Researcher: The target is methylated-DNA--protein-cysteine methyltransferase, a DNA repair protein from Pseudomonadota. The site spans helices, a short stretch of strand and nearby loops.

Target sequence: MNAGPDPQADPGAALTALLGQPPQGPAALAAAWFDTPLGAMIAVADSDRLHLLEFVEREALPAELRRLAKGAGGRIGPGRTAVTDRAEAQITAYFASGLTAFDLPLALHGTDFQQQVWRELQRLPAGATISYAELARRIGRPSAIRAVARANGANQIAVVIPCHRVIGSDGGLTGYGGGLWRKRALLDHETRHFPA

Starting nanobody binder: QVQLVESGGALVQPGGSLRLSCAASGFTVRNAFMRWYRQAPGKEREWVAGIIGDDAFTSYEDSVEGRFTISRDDARNTVYLQMNSLKPEDTAVYYCAANVVTSRFSVEYYWGQGTQVTVSS

Predicted structure:
Amino acid sequence: MNAGPDPQADPGAALTALLGQPPQGPAALAAAWFDTPLGAMIAVADSDRLHLLEFVEREALPAELRRLAKGAGGRIGPGRTAVTDRAEAQITAYFASGLTAFDLPLALHGTDFQQQVWRELQRLPAGATISYAELARRIGRPSAIRAVARANGANQIAVVIPCHRVIGSDGGLTGYGGGLWRKRALLDHETRHFPA
Amino acid sequence: QVQLVESGGALVQPGGSLRLSCAASGFTVRNAFMRWYRQAPGKEREWVAGIIGDDAFTSYEDSVEGRFTISRDDARNTVYLQMNSLKPEDTAVYYCAANVVTSRFSVEYYWGQGTQVTVSS
Repeated sequence: MNAGPDPQADPGAALTALLGQPPQGPAALAAAWFDTPLGAMIAVADSDRLHLLEFVEREALPAELRRLAKGAGGRIGPGRTAVTDRAEAQITAYFASGLTAFDLPLALHGTDFQQQVWRELQRLPAGATISYAELARRIGRPSAIRAVARANGANQIAVVIPCHRVIGSDGGLTGYGGGLWRKRALLDHETRHFPA
Repeated sequence: QVQLVESGGALVQPGGSLRLSCAASGFTVRNAFMRWYRQAPGKEREWVAGIIGDDAFTSYEDSVEGRFTISRDDARNTVYLQMNSLKPEDTAVYYCAANVVTSRFSVEYYWGQGTQVTVSS
């Protein structure tokens, strides 16, 4: 678990470092950090929807944030909204074993194919897993296993969109943008608290 | 009224052991994300360990893993940090913290006042 610099102490500097430039103009998107048992997460939301939820240690996070900020005209800044608070409360309840399903309004940033994959993932209950081949079959694209795996890995809303619940047909974890140890920890947690 | 009261901070020699306690009132530790933080002089506060949930899921900062153990006594509503193989760089004020889910829309944060741990010969 990484205890690196505390972005809650200086959120403006932490965000500027991730973006590679200061926020431009009044914020349309607010970025908030919070701790979890598996490491710190960042939530990015507007007043209505959650746009991003990631473990801070995800290698792709700076690129994801820069793409999101570009779509908002550079208008992303530190701050909390009702949506980031709601995300934090539900993630905390998930780890405490009190939450059975997430209830968060999401803004999905991706191609039609990616969004189709992510919507099918949201149907997977905690405590269940499926293979990449089965996910491809469920979306009506049984030959597109590699494309499905790429879309699964492109998920920008960790835990809430449960890309960690997709595993290899041999039971292998294969990959996870937050690290395989986090994927294993999430699956173990769900097995203990949400048996199929 | 929520309170977190740390105790057990002391001066110890390198290689020694110490157990910190965090007594909580005003909420149930089993229902909260309980954490230990530390702050050394001139440095930013850093996360050390956390414990959450009925199964007492624990997590640790890399430099303390294998040396420190967080645990929880639900009957006493108390969290502990067992610190073994202490090093001079573990010298800090140690803080207990709690994240308490008060609704499906909000989390409240609580902090103790801290307890001093000094590791020196």

Modeller: Every structure and outcome here is a computed prediction, with no experimental confirmation.

Researcher: Binder Ile52, in CDR2, rests against target Pro37, Phe95 and Ala96. Suppose isoleucine 52 to glutamate is introduced. What happens to binding?

Modeller: It is predicted to weaken greatly, and no reliable bound arrangement emerges. This nonpolar patch probably resists burying a charge. The starting design remains the running best.

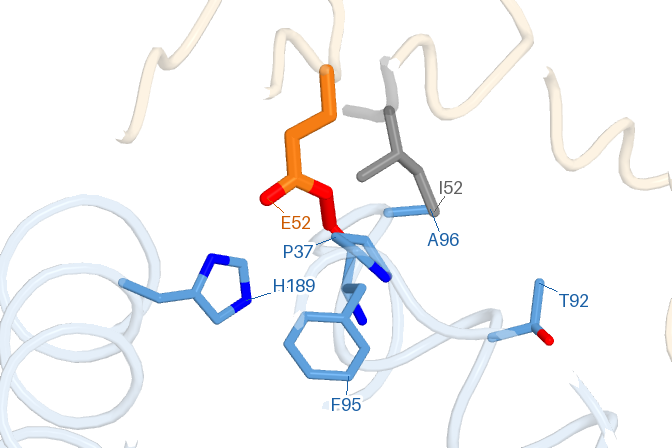
Isoleucine 52 to glutamate, with the old side chain gray, the new one orange, and target residues including Pro37, Phe95 and Ala96 blue. Each close-up shows one of several predicted models, with close polar atoms joined by dashes; a bond that most other predictions lack is treated as absent in the text.

Researcher: In CDR3, Ser103 grazes target Ala89, and Tyr109 hydrogen-bonds to target Glu88. For serine 103 to threonine with tyrosine 109 to phenylalanine, which way does binding change?

Modeller: Downward: predicted binding deteriorates, so both are dropped. Neither new residue keeps a steady contact. Losing the hydroxyl that bonds to Glu88 may matter, but this step cannot separate the substitutions.

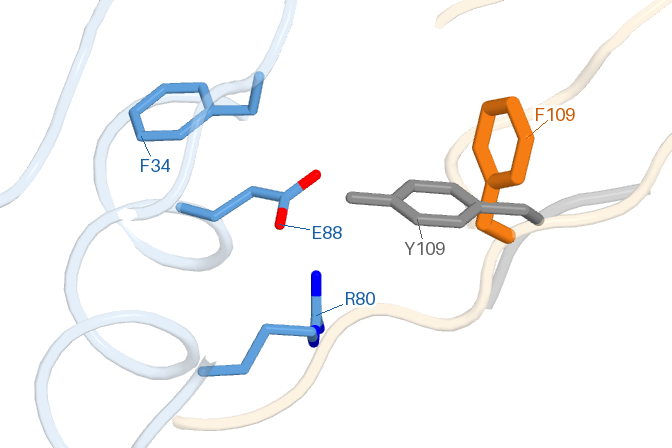
Tyrosine 109 to phenylalanine, with target Phe34, Arg80 and Glu88.

Researcher: CDR3's Phe105 lies against target Arg86. In what direction, if any, would phenylalanine 105 to tyrosine move binding?

Modeller: Upward, in the prediction, making this the running best. Tyr105 still lies against Arg86. A more polar ring may suit that charged neighbour, though no new contact explains the gain.

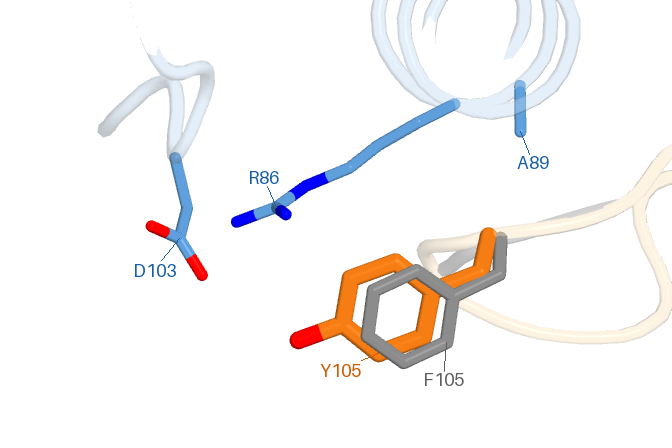
Phenylalanine 105 to tyrosine, with target Arg86, Ala89 and Asp103.

Researcher: CDR1's Phe33 covers target Asp35, Thr36 and Pro37. Suppose phenylalanine 33 to tyrosine is introduced?

Modeller: Binding is expected to weaken sharply, so Phe33 stays. Tyrosine keeps those contacts and adds a hydrogen bond to the Thr36 backbone, while binder Glu61 loses touch with target Ala3. That hardly explains so large a drop.

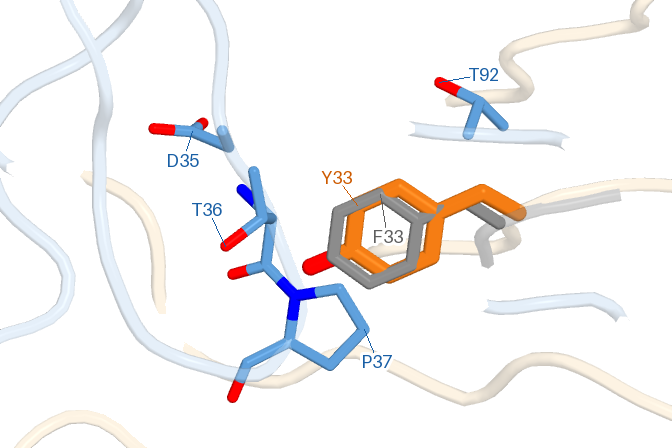
Phenylalanine 33 to tyrosine, with target Asp35, Thr36 and Pro37.

Researcher: CDR1's Asn31 has no steady contact, and CDR2's Phe57 meets target Pro37 and Leu38. For asparagine 31 to threonine with phenylalanine 57 to leucine, is there any change?

Modeller: No clear change is predicted, and neither is kept. Thr31 brushes target Ala96, Leu57 meets target Pro37 and Phe95, and binder Arg45 loses its salt bridge to target Asp6. Gains and losses may cancel.

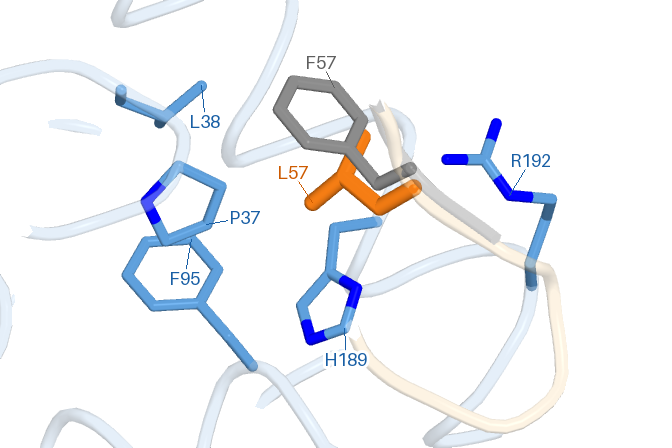
Phenylalanine 57 to leucine, with target Pro37, Leu38 and Phe95.

Researcher: Binder Phe33 sits on target Asp35 through Pro37, and binder Tyr105 on target Arg86. Where would phenylalanine 33 to arginine with tyrosine 105 to phenylalanine move binding?

Modeller: Far downward, as modelled, so both are discarded. The binder has no dependable placement. One substitution undoes an earlier gain and the other replaces an interface ring with a flexible charge, so both may contribute.

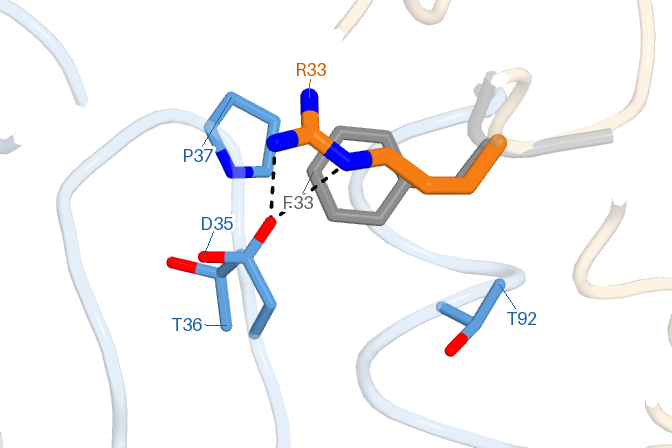
Phenylalanine 33 to arginine, with target Asp35, Thr36 and Pro37.

Researcher: Suppose phenylalanine 57 to leucine comes alone, replacing the ring against target Pro37 and Leu38?

Modeller: Little change is predicted, and Phe57 stays. Leucine keeps Pro37 and trades Leu38 for target Phe95, apparently an even exchange of nonpolar contact.

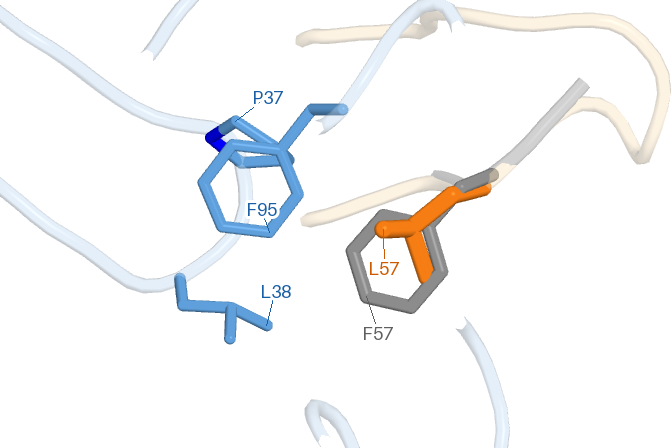
Phenylalanine 57 to leucine, with target Pro37, Leu38 and Phe95.

Researcher: CDR2's Ala56 has no steady contact, and CDR3's Asn99 just reaches target Glu88. For alanine 56 to serine with asparagine 99 to lysine, which way does binding go?

Modeller: Upward: computed binding improves, and both join the running best. Ser56 still lacks a steady contact. Lys99 forms salt bridges with target Asp35 and Glu88, hydrogen-bonds to the Asp35 backbone and leans on Thr92.

The binder also shifts. Its Phe57 gains target Phe95 and His189, and its Val101 gains target Ala93, while its Arg45 and Glu61 lose target Asp6 and Ala3, respectively. A positive charge between two acids is a plausible cause, though lysine is not tested alone.

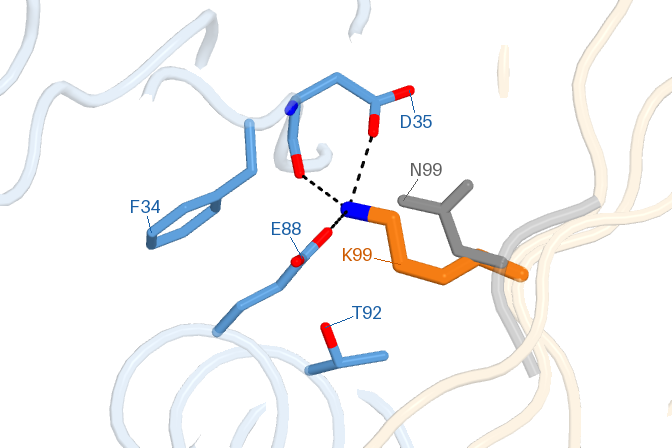
Asparagine 99 to lysine, with target Asp35, Glu88 and Thr92.

Researcher: Binder Phe33 covers target Asp35 through Pro37, and binder Phe57 now touches target Pro37, Leu38, Phe95 and His189. In what direction would phenylalanine 33 to arginine with phenylalanine 57 to glycine move binding?

Modeller: Steeply downward, by prediction, and neither is kept. Arg33 forms a salt bridge with Asp35 but leaves Thr36 and Pro37, and Gly57 only skims Pro37. Target Arg192 switches its salt bridge from binder Asp55 to Asp54, and binder Lys99 gains a hydrogen bond to target Thr92. These polar contacts probably cannot replace the packing of both rings.

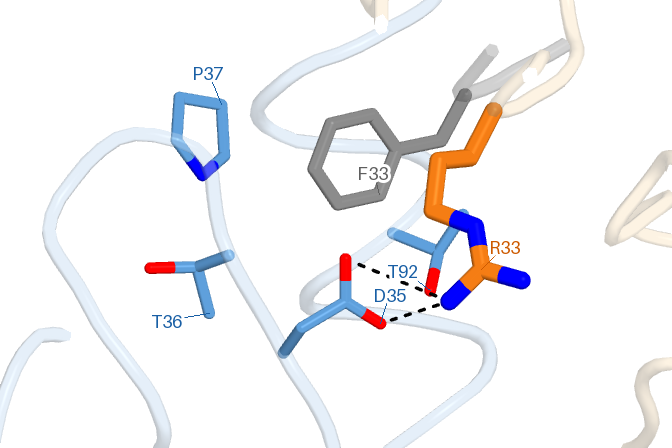
Phenylalanine 33 to arginine, with target Asp35, Pro37 and Thr92.

Researcher: Binder Ser103 grazes target Ala89, while binder Tyr109 touches and hydrogen-bonds to target Glu88 and, backbone to backbone, Gly4. Suppose serine 103 to asparagine and tyrosine 109 to arginine are introduced?

Modeller: Expected binding hardly changes, so the running best stands. Asn103 still grazes Ala89. Arg109 touches target Ala3 and forms salt bridges with Asp6 and Glu88, but repulsion from nearby target Arg80 may offset them.

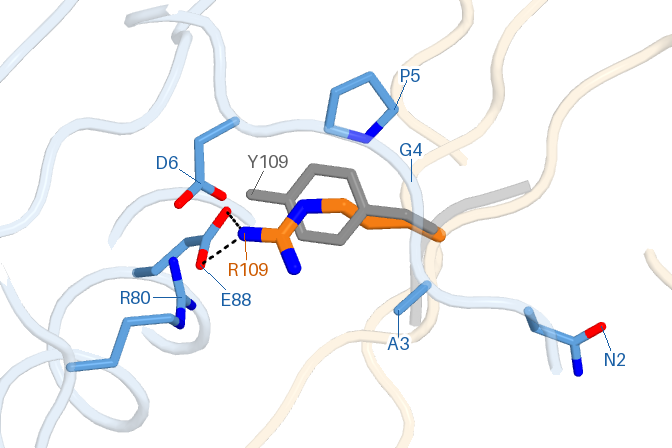
Tyrosine 109 to arginine, with target Ala3, Asp6, Arg80 and Glu88.

Researcher: In CDR2, Gly53 brushes target Phe95 and Ala96, and Ser59 hydrogen-bonds to the backbone of target Pro37. For glycine 53 to isoleucine with serine 59 to histidine, what is the direction?

Modeller: Downward: modelled binding deteriorates, and both are dropped. Ile53 reaches target Ala96, Ser97 and His193. His59 meets target Pro37, Leu38 and Trp181 but lacks the hydrogen bond. Binder Asp55 and Tyr109 lose their packing against target Arg192 and Gly4, respectively. The added bulk may disturb the fit.

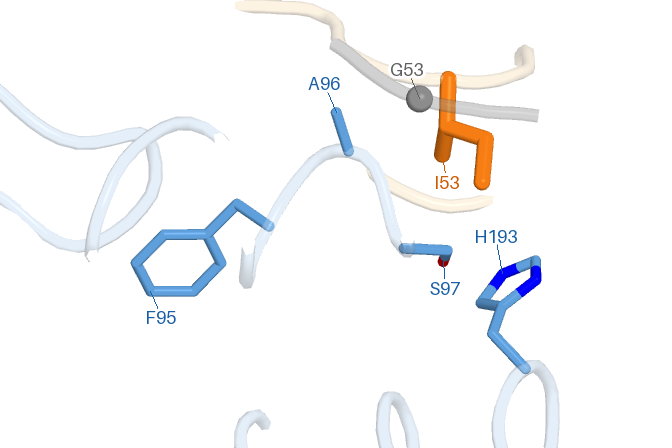
Glycine 53 to isoleucine, with target Ala96, Ser97 and His193.

Researcher: Binder Phe33 still covers target Asp35, Thr36 and Pro37. Where would phenylalanine 33 to tyrosine move binding in the present running best?

Modeller: Predicted binding stays put, and Phe33 is retained. Tyrosine again keeps the packing and bonds to the Thr36 backbone. Its earlier large penalty is absent, suggesting that its effect depends on the surrounding design.

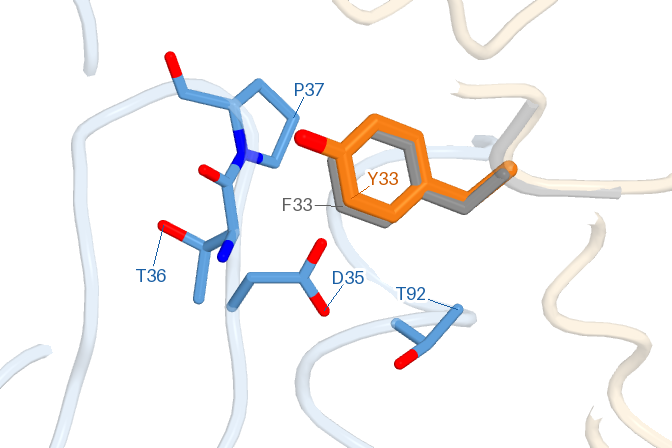
Phenylalanine 33 to tyrosine, with target Asp35, Thr36 and Pro37.

Researcher: Binder Ile52 rests on target Pro37, Phe95 and Ala96. Suppose isoleucine 52 to leucine is introduced?

Modeller: Little change is expected, so Ile52 stays. Leucine touches the same residues. Given the glutamate result, nonpolar character seems to matter more here than branching.

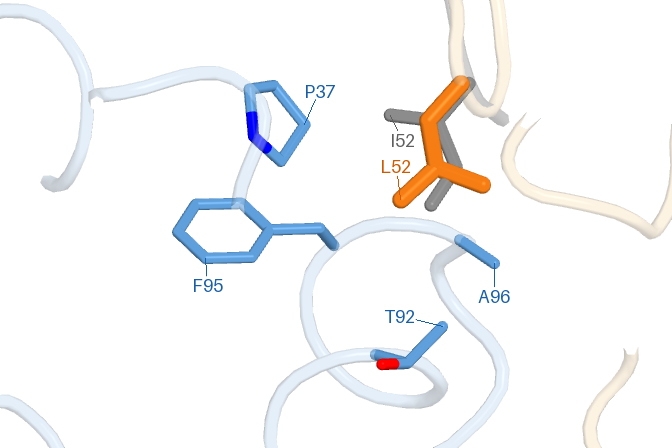
Isoleucine 52 to leucine, with target Pro37, Phe95 and Ala96.

Researcher: Binder Phe57 meets target Pro37, Leu38, Phe95 and His189, and binder Tyr105 meets target Arg86. For phenylalanine 57 to leucine with tyrosine 105 to aspartate, which way does binding change?

Modeller: Upward: predicted binding improves, and both enter the running best. Leu57 keeps Pro37 and Phe95, while Asp105 stays against Arg86 and adds a salt bridge. Binder Trp47 and Asp55 gain hydrogen bonds to target Asp35 and His193, respectively, and binder Arg104 loses one to target Gln90. The charge pair is a likely contributor, since leucine alone makes little difference, but that comparison comes from an earlier design.

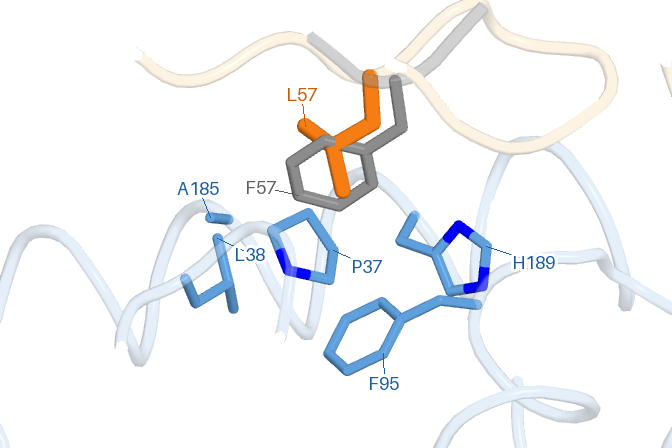
Phenylalanine 57 to leucine, with target Pro37, Leu38, Phe95 and His189.

Researcher: CDR3's Ser106 just reaches target Ala89. In what direction, if any, would serine 106 to phenylalanine move binding?

Modeller: In neither direction, as computed, so Ser106 stays. The ring only skims target Asp85 and Ala89, probably burying too little to matter.

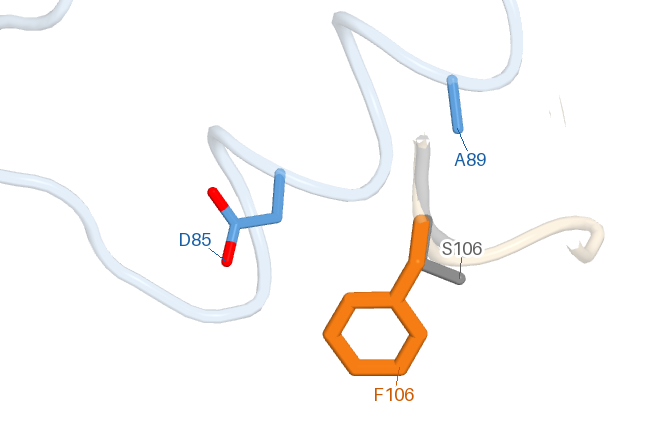
Serine 106 to phenylalanine, with target Asp85 and Ala89.

Researcher: Which design is best overall?

Modeller: The one carrying alanine 56 to serine, phenylalanine 57 to leucine, asparagine 99 to lysine and phenylalanine 105 to aspartate. It is predicted to bind far better than the start, with a confidently modelled interface.

Its sequence: QVQLVESGGALVQPGGSLRLSCAASGFTVRNAFMRWYRQAPGKEREWVAGIIGDDSLTSYEDSVEGRFTISRDDARNTVYLQMNSLKPEDTAVYYCAAKVVTSRDSVEYYWGQGTQVTVSS

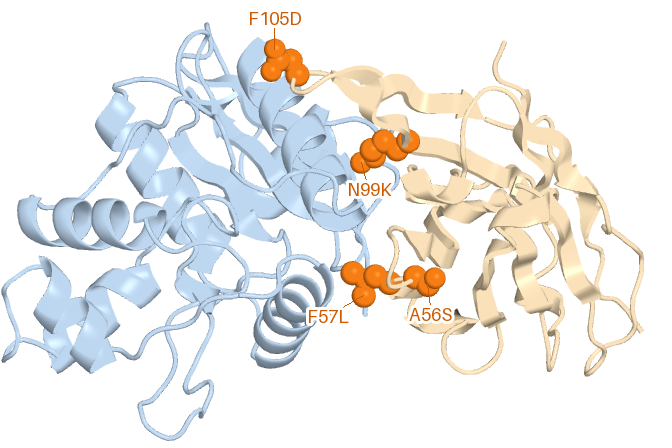
The whole final complex, with the target pale blue, the binder pale orange and side chains that differ from the start as orange spheres.

Researcher: What does this target want from a binder?

Modeller: The predictions favor nonpolar packing around target Pro37 and Phe95, supplied by phenylalanine at binder position 33, isoleucine or leucine at 52, and leucine or phenylalanine at 57.

Around that core they favor complementary charges: binder Lys99 between target Asp35 and Glu88, and binder Asp105 against target Arg86, though each arrives alongside another substitution. The best design also keeps binder Arg35 and Tyr37 on target Asp35, and binder Asp55 on target Arg192 and His193. At binder position 109, tyrosine or arginine can engage target Glu88.

The predictions disfavor glutamate at binder position 52, and tyrosine at 33 is neutral at best. Arginine at 33, glycine at 57, phenylalanine at 109 and added bulk at 53 and 59 also look risky, although each appears only in paired substitutions.